The target is tubulin-specific chaperone A from Endocarpon pusillum: MEDLQELYATAKDEFEMAAEETEKKTVYAPEDREAAREALKLLKDTYEKSLKLSSPQIAEEIRGRVSQRIRELDNANTALEESAMEG

The starting antibody Fv, numbered sequentially along each chain, is: VH: QVQLVQSGGGVVQPRRSLRLSCAASGFTLSSYYMHWVRQAPGKGLEWVAVIGRSRGNTYYADSVKGRFTVSRDNSKNTLYLQMNSLRAEDTSVYYCARLLLAAQYRRGGGKDGNTWGQGTLVTVSS VL: QPVLTQPPSASGSPGQRVTISCSGSSSNIGRGDVNWYQQLPGTAPKLLIYSNNKRQSGVPDRFSGSKSGTSASLAISGLQSEDEAVYYCAAEDNNPSQPDVFGGGTKLTVL

This is the structural model for those sequences.
Amino acid sequence: MEDLQELYATAKDEFEMAAEETEKKTVYAPEDREAAREALKLLKDTYEKSLKLSSPQIAEEIRGRVSQRIRELDNANTALEESAMEG
Amino acid sequence: QVQLVQSGGGVVQPRRSLRLSCAASGFTLSSYYMHWVRQAPGKGLEWVAVIGRSRGNTYYADSVKGRFTVSRDNSKNTLYLQMNSLRAEDTSVYYCARLLLAAQYRRGGGKDGNTWGQGTLVTVSS
Amino acid sequence: QPVLTQPPSASGSPGQRVTISCSGSSSNIGRGDVNWYQQLPGTAPKLLIYSNNKRQSGVPDRFSGSKSGTSASLAISGLQSEDEAVYYCAAEDNNPSQPDVFGGGTKLTVL
């Protein structure tokens, strides 16, 4: 659980950096968006592994605590990628 | 402790080449945007080039585009600036720098900070 | 010519307050944050202020920064002789040929 919290914090920070550089239209935006996607992928992969390695009761606790935040961040990353393509 | 140690400067004739080195310690180069900034004698700071994070995209000032190439060797954690077709106006102190001007800096809270190398003088003279 | 405009010089007596202005545009200061660097004679620049108004570790609280619109300002109160240096503002720009821009520098003289 603590590992998932750290991975979420990293993925959120990477997303926020990518969003800021994308809004500013700097040359840094594309690589920052890639870093945000990679951090999100690591978070999602680790989350799925944690569910598979846990008892049904613990997996349900993990899912209850984490799944909504991951979904929201995933949606935000998708929206950011779409906004970057509109320029 | 984050540190950038530079080498490779000197006096060189016009139209010749020179490679500057910038060895990093205390952090992984490919995790950060790394910059070259120069300063002509008695003048201000001029941005020269940047290399990106793990993908390593590069961007150059118009004054050096086509002549200078920024690169890095991740196994040596070392940044390079290859300077070809040197001109008198390229005479400057060259700094490598980790500039954290965007959200990346806010993430660090200032602890890892901006870091500049000590500077390397390049003199282009016939 | 530098993209950000600073006065070329400033001066003050010990104990006084001095401000150094930095004027940019909507493509740089208007979109993002400003850093300030101090360059002592014969040395590399050192970060003084980041994110408009935050002091780097080890910088005295008599240094402060602010930003409004497309302009920024560095203030130094309680001026001391060791403050004699050149001060540069810097920001990101959305120009791919110059994604980081500097001011021309302000030479501060302590009288």
């Amino acid at each position: 659980m603590e590992d998932l919290q750290e991975l979420y914090a990293t993925a959120k920070d990477e997303f926020e950096m990518a969003a800021e550089e994308t809004e500013k239209k700097t040359v840094y935006a594309p690589e920052d968006r890639e870093a945000a996607r990679e951090a999100l992928k690591l978070l999602k992969d680790t989350y799925e592994k944690s569910l598979k390695l846990s008892s049904p009761q613990i997996a349900e606790e993990i899912r209850g605590r984490v799944s909504q935040r991951i979904r929201e961040l995933d949606n935000a990353n998708t929206a950011l990628e779409e906004s970057a393509m509109e320029g | 402790q984050v540190q950038l140690v530079q080498s490779g400067g000197g006096v060189v004739q016009p139209r010749r080449s020179l490679r500057l080195s910038c060895a990093a310690s205390g952090f992984t180069l490919s995790s950060y945007y790394m910059h070259w900034v120069r300063q002509a004698p008695g003048k201000g700071l001029e941005w020269v080039a940047v290399i990106g994070r793990s993908r390593g995209n590069t961007y150059y000032a118009d004054s050096v585009k086509g002549r200078f190439t920024v690169s890095r060797d991740n196994s040596k954690n070392t940044l390079y600036l290859q300077m070809n077709s040197l001109r008198a106006e390229d005479t400057s102190v060259y700094y490598c720098a980790r500039l954290l001007l965007a959200a990346q800096y806010r993430r660090g809270g200032g602890k890892d900070g901006n870091t500049w190398g000590q500077g390397t003088l390049v003199t282009v003279s016939s | 010519q530098p993209v950000l405009t600073q006065p070329p010089s400033a001066s003050g007596s010990p104990g006084q307050r001095v401000t150094i202005s930095c004027s940019g545009s909507s493509s740089n200061i208007g979109r993002g944050d400003v850093n300030w660097y101090q360059q002592l004679p014969g040395t590399a620049p050192k970060l003084l202020i980041y994110s408009n108004n935050k002091r780097q570790s080890g910088v005295p609280d008599r240094f402060s920064g602010s930003k409004s619109g497309t302009s920024a300002s560095l203030a130094i109160s309680g001026l001391q002789s060791e403050d004699e240096a050149v001060y540069y503002c810097a920001a990101e720009d959305n120009n791919p040929s110059q994604p980081d821009v500097f001011g021309g520098g302000t030479k501060l003289t302590v009288l």

Every structure and binding effect described here is computed, and none is measured.

## Heavy-chain 57 and light-chain 93

This mutant has valine in place of heavy-chain Asn57, which rests against target Glu31, and alanine in place of light-chain Asp93, which grazes target Thr26. The pair is predicted to be binding-neutral, so the parent sequence stands. Both new residues make only glancing contact. Heavy-chain Leu101 settles against target Met17 and Glu21 while light-chain packing on target Tyr28 is lost, perhaps an even trade.

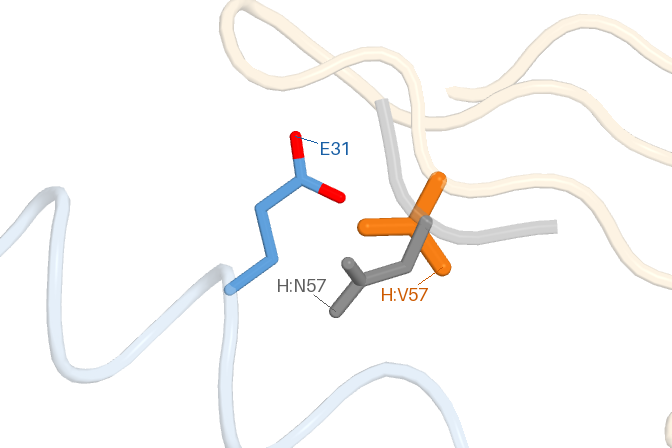
Valine in place of heavy-chain Asn57 near target Glu31, with the old side chain gray, the new one orange and the target blue. Here and below, any dashes link polar atoms that lie close in one sampled model; the text goes by what most predictions agree on, which may be fewer bonds.

## Heavy-chain 103

Glutamate goes in place of heavy-chain Ala103, a CDR-H3 residue lying on target Met17. The change appears to have no effect on modelled binding and is dropped. The longer side chain keeps Met17 and reaches target Glu20, where like-charge repulsion may cancel the extra packing.

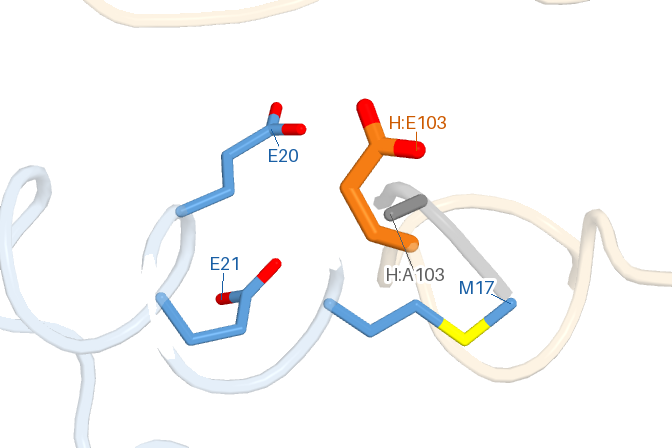
Glutamate in place of heavy-chain Ala103, with target Met17, Glu20 and Glu21.

## Light-chain 94

Next is threonine in place of light-chain Asn94, which brushes target Lys24 and Lys25 from CDR-L3. In the prediction this looks like an improvement, and it becomes the parent sequence. Threonine packs against Lys25 in the target's loop. Its methyl group probably suits the lysine's hydrocarbon stem, enough to outweigh light-chain Arg31 now sitting near the same positive charge.

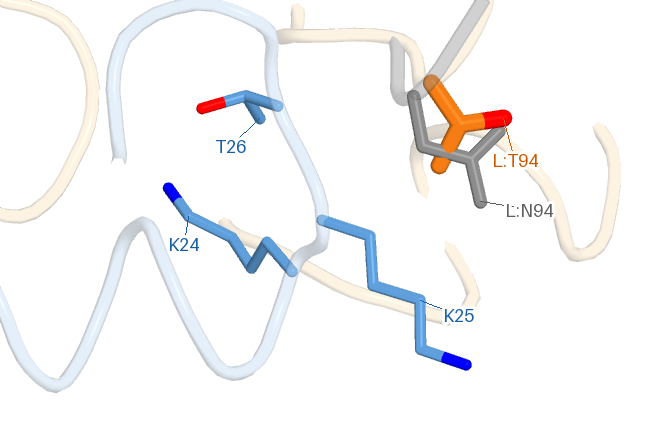
Threonine in place of light-chain Asn94, with target Lys24, Lys25 and Thr26.

## Heavy-chain 59

Here we have arginine in place of heavy-chain Tyr59, whose ring lies against target Val27. With this change the antibody is expected to bind far worse, and we keep tyrosine. Arginine hardly meets the valine, and heavy-chain Arg55 and Gly56 lose their backbone hydrogen bonds to target Glu31. The ring likely gives Val27 a broad nonpolar surface and steadies CDR-H2 in a way a flexible, charged chain cannot.

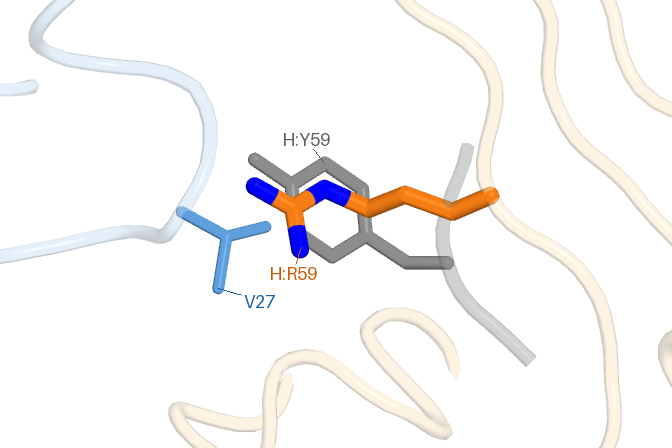
Arginine in place of heavy-chain Tyr59, with target Val27.

## Heavy-chain 102

This mutant carries leucine in place of heavy-chain Ala102, which only skims target Glu20, Glu21 and Lys24. It is computed to bind about as well as the parent sequence, which stays. Leucine packs on target Glu21 and Tyr28, and heavy-chain Tyr59 gains a hydrogen bond to the target's Val27 backbone. There is evidently room, but the contacts don't explain why filling it brings no benefit.

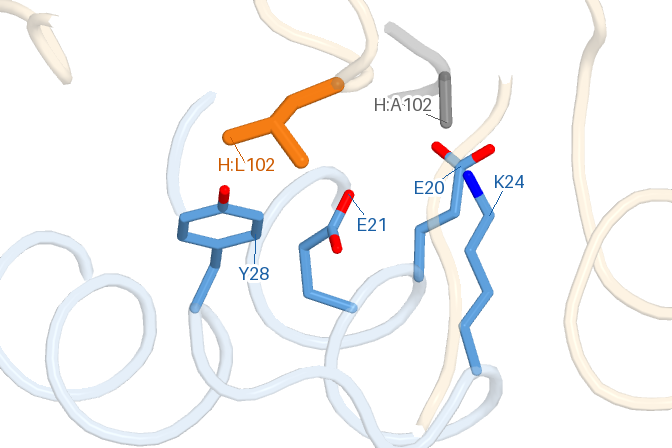
Leucine in place of heavy-chain Ala102, with target Glu20, Glu21, Lys24 and Tyr28.

## Light-chain 31

Glutamine goes in place of light-chain Arg31, the CDR-L1 residue whose charge sits near target Lys25. Predicted binding is on par with the parent sequence, so arginine remains. Glutamine removes the like-charge pairing and packs on target Lys24, suggesting that the repulsion costs little.

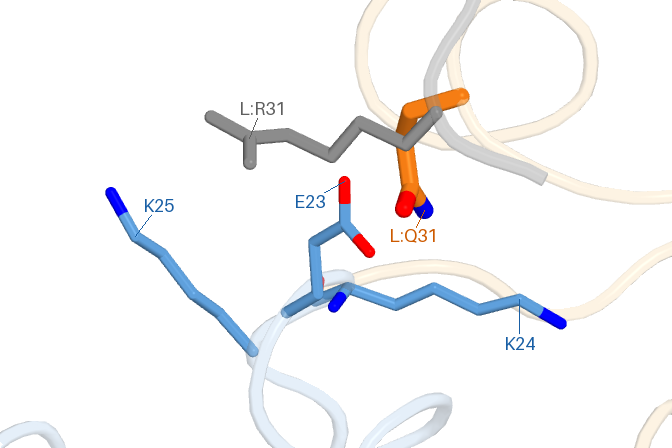
Glutamine in place of light-chain Arg31, with target Glu23, Lys24 and Lys25.

## Heavy-chain 53 and 104

Now we have glutamate in place of heavy-chain Arg53 and leucine in place of heavy-chain Gln104. The arginine forms salt bridges with target Glu14 and Asp32 and a backbone hydrogen bond to target Glu31, while the glutamine lies on target Met17. Together the changes are a large predicted loss, and neither is kept. The complex has no reliable pose from which to read contacts. An acid facing Glu14 and Asp32 is the natural suspect, though the leucine's share cannot be separated.

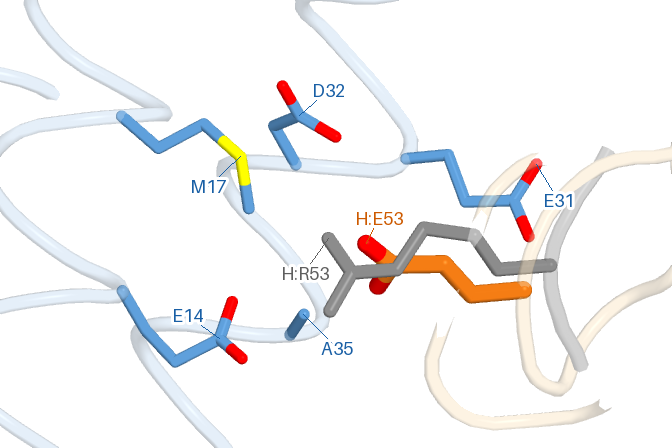
Glutamate in place of heavy-chain Arg53, with target Glu14, Met17, Glu31, Asp32 and Ala35.

## Heavy-chain 52 and light-chain 93

This mutant combines serine in place of heavy-chain Gly52, just touching target Glu31, with tyrosine in place of light-chain Asp93, just touching target Thr26. The pair appears to impair modelled binding severely and is discarded. Serine hydrogen-bonds to Glu31, but heavy-chain Gly56 loses its own bond there. The tyrosine finds no stable partner, and neighbouring light-chain Glu92 and Thr94 come off target Tyr28 and Lys25, respectively. Either change could be disturbing its loop.

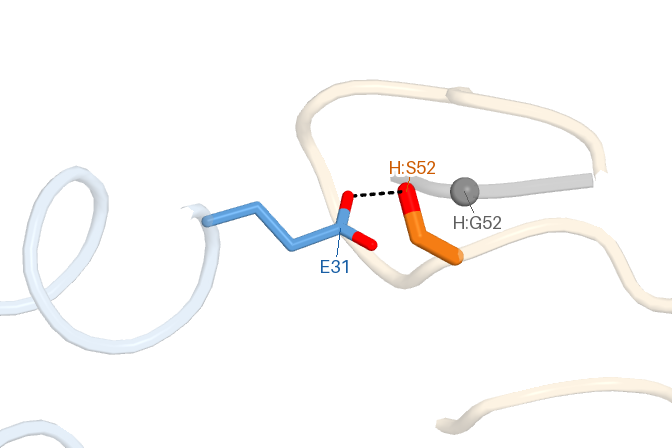
Serine in place of heavy-chain Gly52, with target Glu31.

## Heavy-chain 53

Proline goes in place of heavy-chain Arg53, the partner of target Glu14, Glu31 and Asp32. By prediction this is a long step backward, and the parent sequence is unchanged. No convincing pose emerges. Losing the positive charge beside those acids is a likely cause, and proline, rigid and without an amide hydrogen, may also distort CDR-H2.

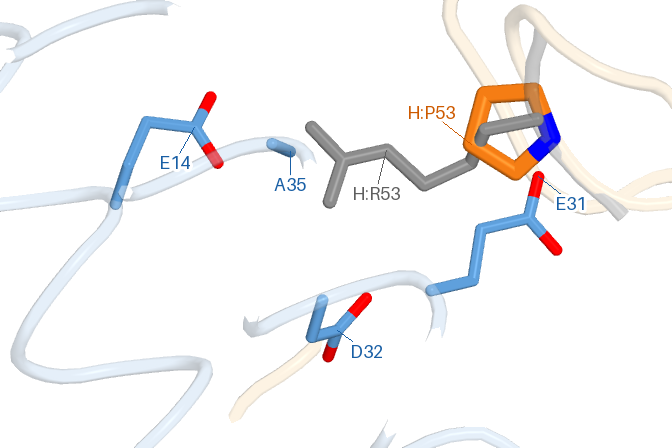
Proline in place of heavy-chain Arg53, with target Glu14, Glu31, Asp32 and Ala35.

## Light-chain 92

Next comes alanine in place of light-chain Glu92, which forms a salt bridge with target Lys24, packs on target Thr26 and Tyr28, and lies near the like charge of target Glu21. With alanine the antibody is expected to bind worse, so glutamate stays. Only a faint touch on Thr26 survives, and although light-chain Asp33 picks up Lys24, light-chain Pro99 leaves Tyr28. The glutamate's salt bridge and packing seem worth more than its repulsion costs.

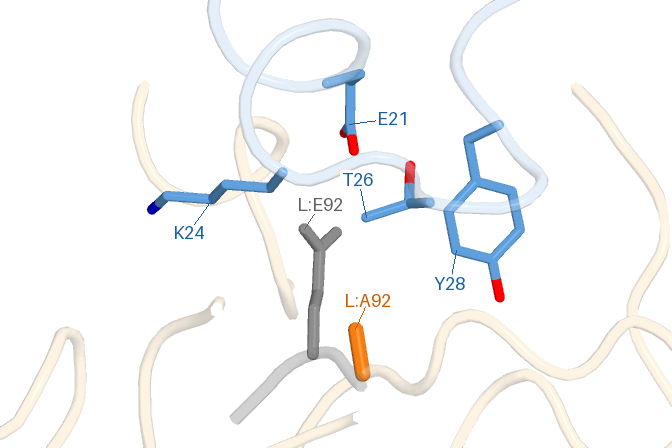
Alanine in place of light-chain Glu92, with target Glu21, Lys24, Thr26 and Tyr28.

## Heavy-chain 52

Here lysine goes in place of heavy-chain Gly52, at the fringe of target Glu31. The mutant is computed to be a much poorer binder than the parent sequence and is set aside. Despite the complementary charge, it yields no trustworthy pose. Taken with the serine mutant, this suggests that the loop has little room for a side chain here, or needs glycine's backbone freedom.

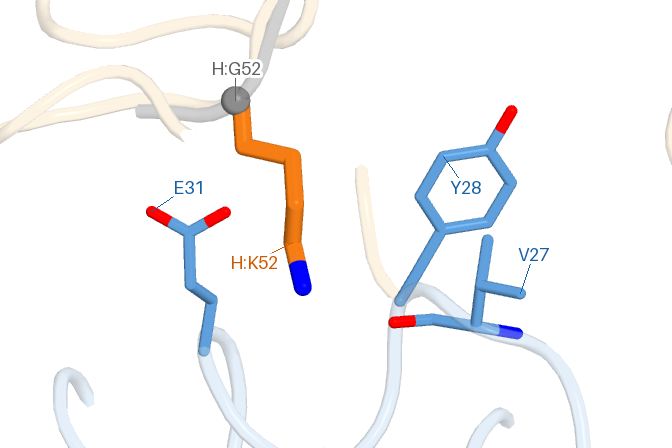
Lysine in place of heavy-chain Gly52, laid onto the parent's pose, with target Val27, Tyr28 and Glu31.

## Heavy-chain 104 and light-chain 100

This mutant has glutamate in place of heavy-chain Gln104, which sits on target Met17, and histidine in place of light-chain Asp100, which hydrogen-bonds to target Tyr28. Binding is predicted to be tighter, and both changes enter the parent sequence. Glutamate keeps the Met17 contact, while histidine makes no lasting contact and some packing around Tyr28 goes. Elsewhere, heavy-chain Ser54 and Asn57 gain backbone hydrogen bonds to target Glu31, and heavy-chain Leu101 reaches Met17. The benefit may come from this reseating of the heavy chain, but neither change can be credited alone.

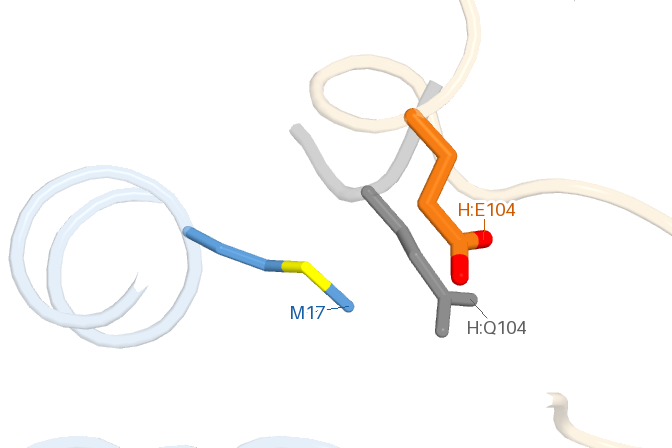
Glutamate in place of heavy-chain Gln104, with target Met17.

## Heavy-chain 105

Leucine goes in place of heavy-chain Tyr105, a CDR-H3 residue with no persistent target contact. The change is a predicted gain and is carried forward. Leucine does not engage the target either, but nearby heavy-chain Arg107 gains a salt bridge with target Asp13, while light-chain Glu92 slips off target Thr26. The effect is presumably indirect, through the shape of the loop.

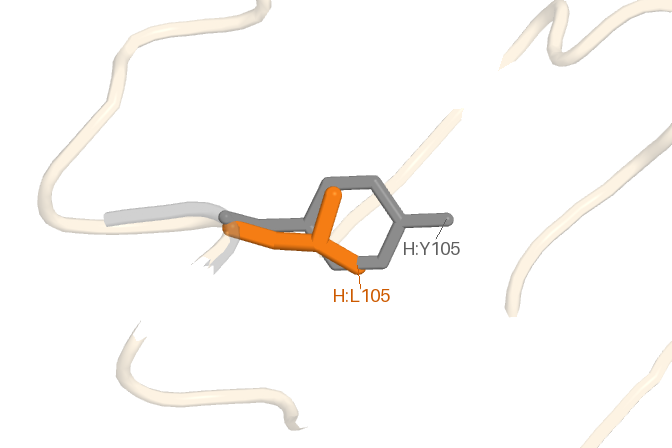
Leucine in place of heavy-chain Tyr105, with no target residue close enough to draw.

## Heavy-chain 101 and 106

Here we have methionine in place of heavy-chain Leu101, which packs on target Met17, Glu21 and Tyr28, and glutamate in place of heavy-chain Arg106, which pairs with target Glu20. The combination appears to impair modelled binding and is not kept. Methionine preserves the leucine's contacts, but glutamate loses the salt bridge, and heavy-chain Gly56 and Asn57 release target Glu31. The charge reversal is the likelier culprit, although it is not tested alone.

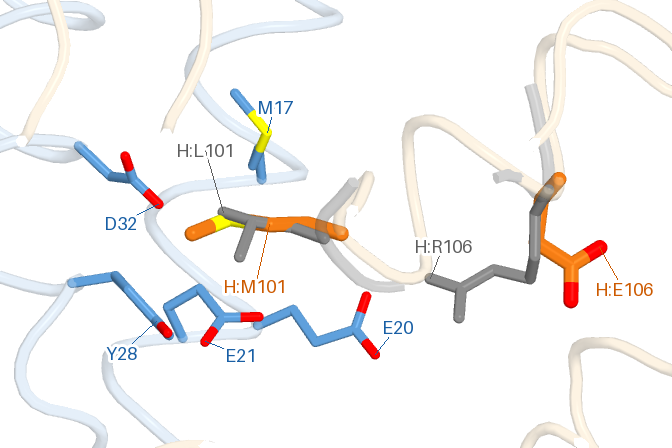
Methionine in place of heavy-chain Leu101 and glutamate in place of heavy-chain Arg106, with target Met17, Glu20, Glu21, Tyr28 and Asp32.

## Heavy-chain 53 with asparagine

Asparagine goes in place of heavy-chain Arg53, which still bridges target Glu14 and Asp32 and binds target Glu31 through the backbone. In the model this is a major setback, and arginine is retained. Asparagine keeps the backbone bond and packs on Glu31, but the salt bridges vanish. Since acidic, cyclic and neutral polar replacements all fare badly, the long, positive side chain is probably what matters.

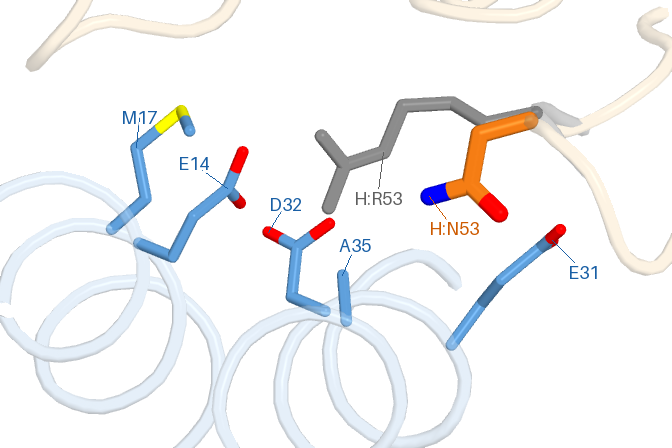
Asparagine in place of heavy-chain Arg53, with target Glu14, Met17, Glu31, Asp32 and Ala35.

## The resulting design

The best design has threonine in place of light-chain Asn94, histidine in place of light-chain Asp100, glutamate in place of heavy-chain Gln104 and leucine in place of heavy-chain Tyr105. It is predicted to bind far better than the starting antibody, with a confidently modelled interface.

Its sequence is: VH: QVQLVQSGGGVVQPRRSLRLSCAASGFTLSSYYMHWVRQAPGKGLEWVAVIGRSRGNTYYADSVKGRFTVSRDNSKNTLYLQMNSLRAEDTSVYYCARLLLAAELRRGGGKDGNTWGQGTLVTVSS VL: QPVLTQPPSASGSPGQRVTISCSGSSSNIGRGDVNWYQQLPGTAPKLLIYSNNKRQSGVPDRFSGSKSGTSASLAISGLQSEDEAVYYCAAEDTNPSQPHVFGGGTKLTVL

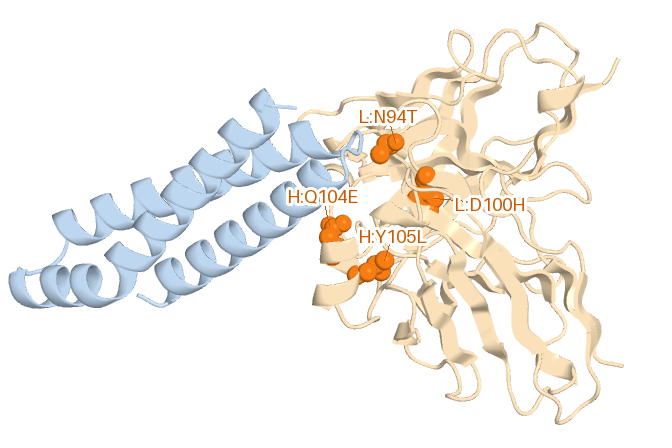
The whole final complex, with the target pale blue, the antibody pale orange and the changed side chains as orange spheres.

The target offers acidic helical surfaces flanking a short loop, and the predictions favor arginines against those acids. The clearest case is heavy-chain Arg53, between target Glu14 and Asp32. Heavy-chain Arg106 on target Glu20 has some support too, while heavy-chain Arg55 on target Glu34 and Arg107 on target Asp13 fit the pattern but are never varied. Target Glu31 is held by the CDR-H2 backbone, where glycine seems preferred at heavy-chain 52.

Around the loop, the predictions favor an aromatic ring at heavy-chain 59 for target Val27, an acid at light-chain 92 for target Lys24, and threonine at light-chain 94 for target Lys25. Heavy-chain Tyr33, His35 and Leu101 cover target Tyr28, and CDR-H3 covers target Met17, where leucine is preferred to tyrosine at the noncontacting heavy-chain 105.

They argue against stripping the arginines of their charge, crowding heavy-chain 52, or adding positive charge indiscriminately, as at heavy-chain 59. Extra bulk at heavy-chain 102 or 103 is tolerated but brings no predicted gain.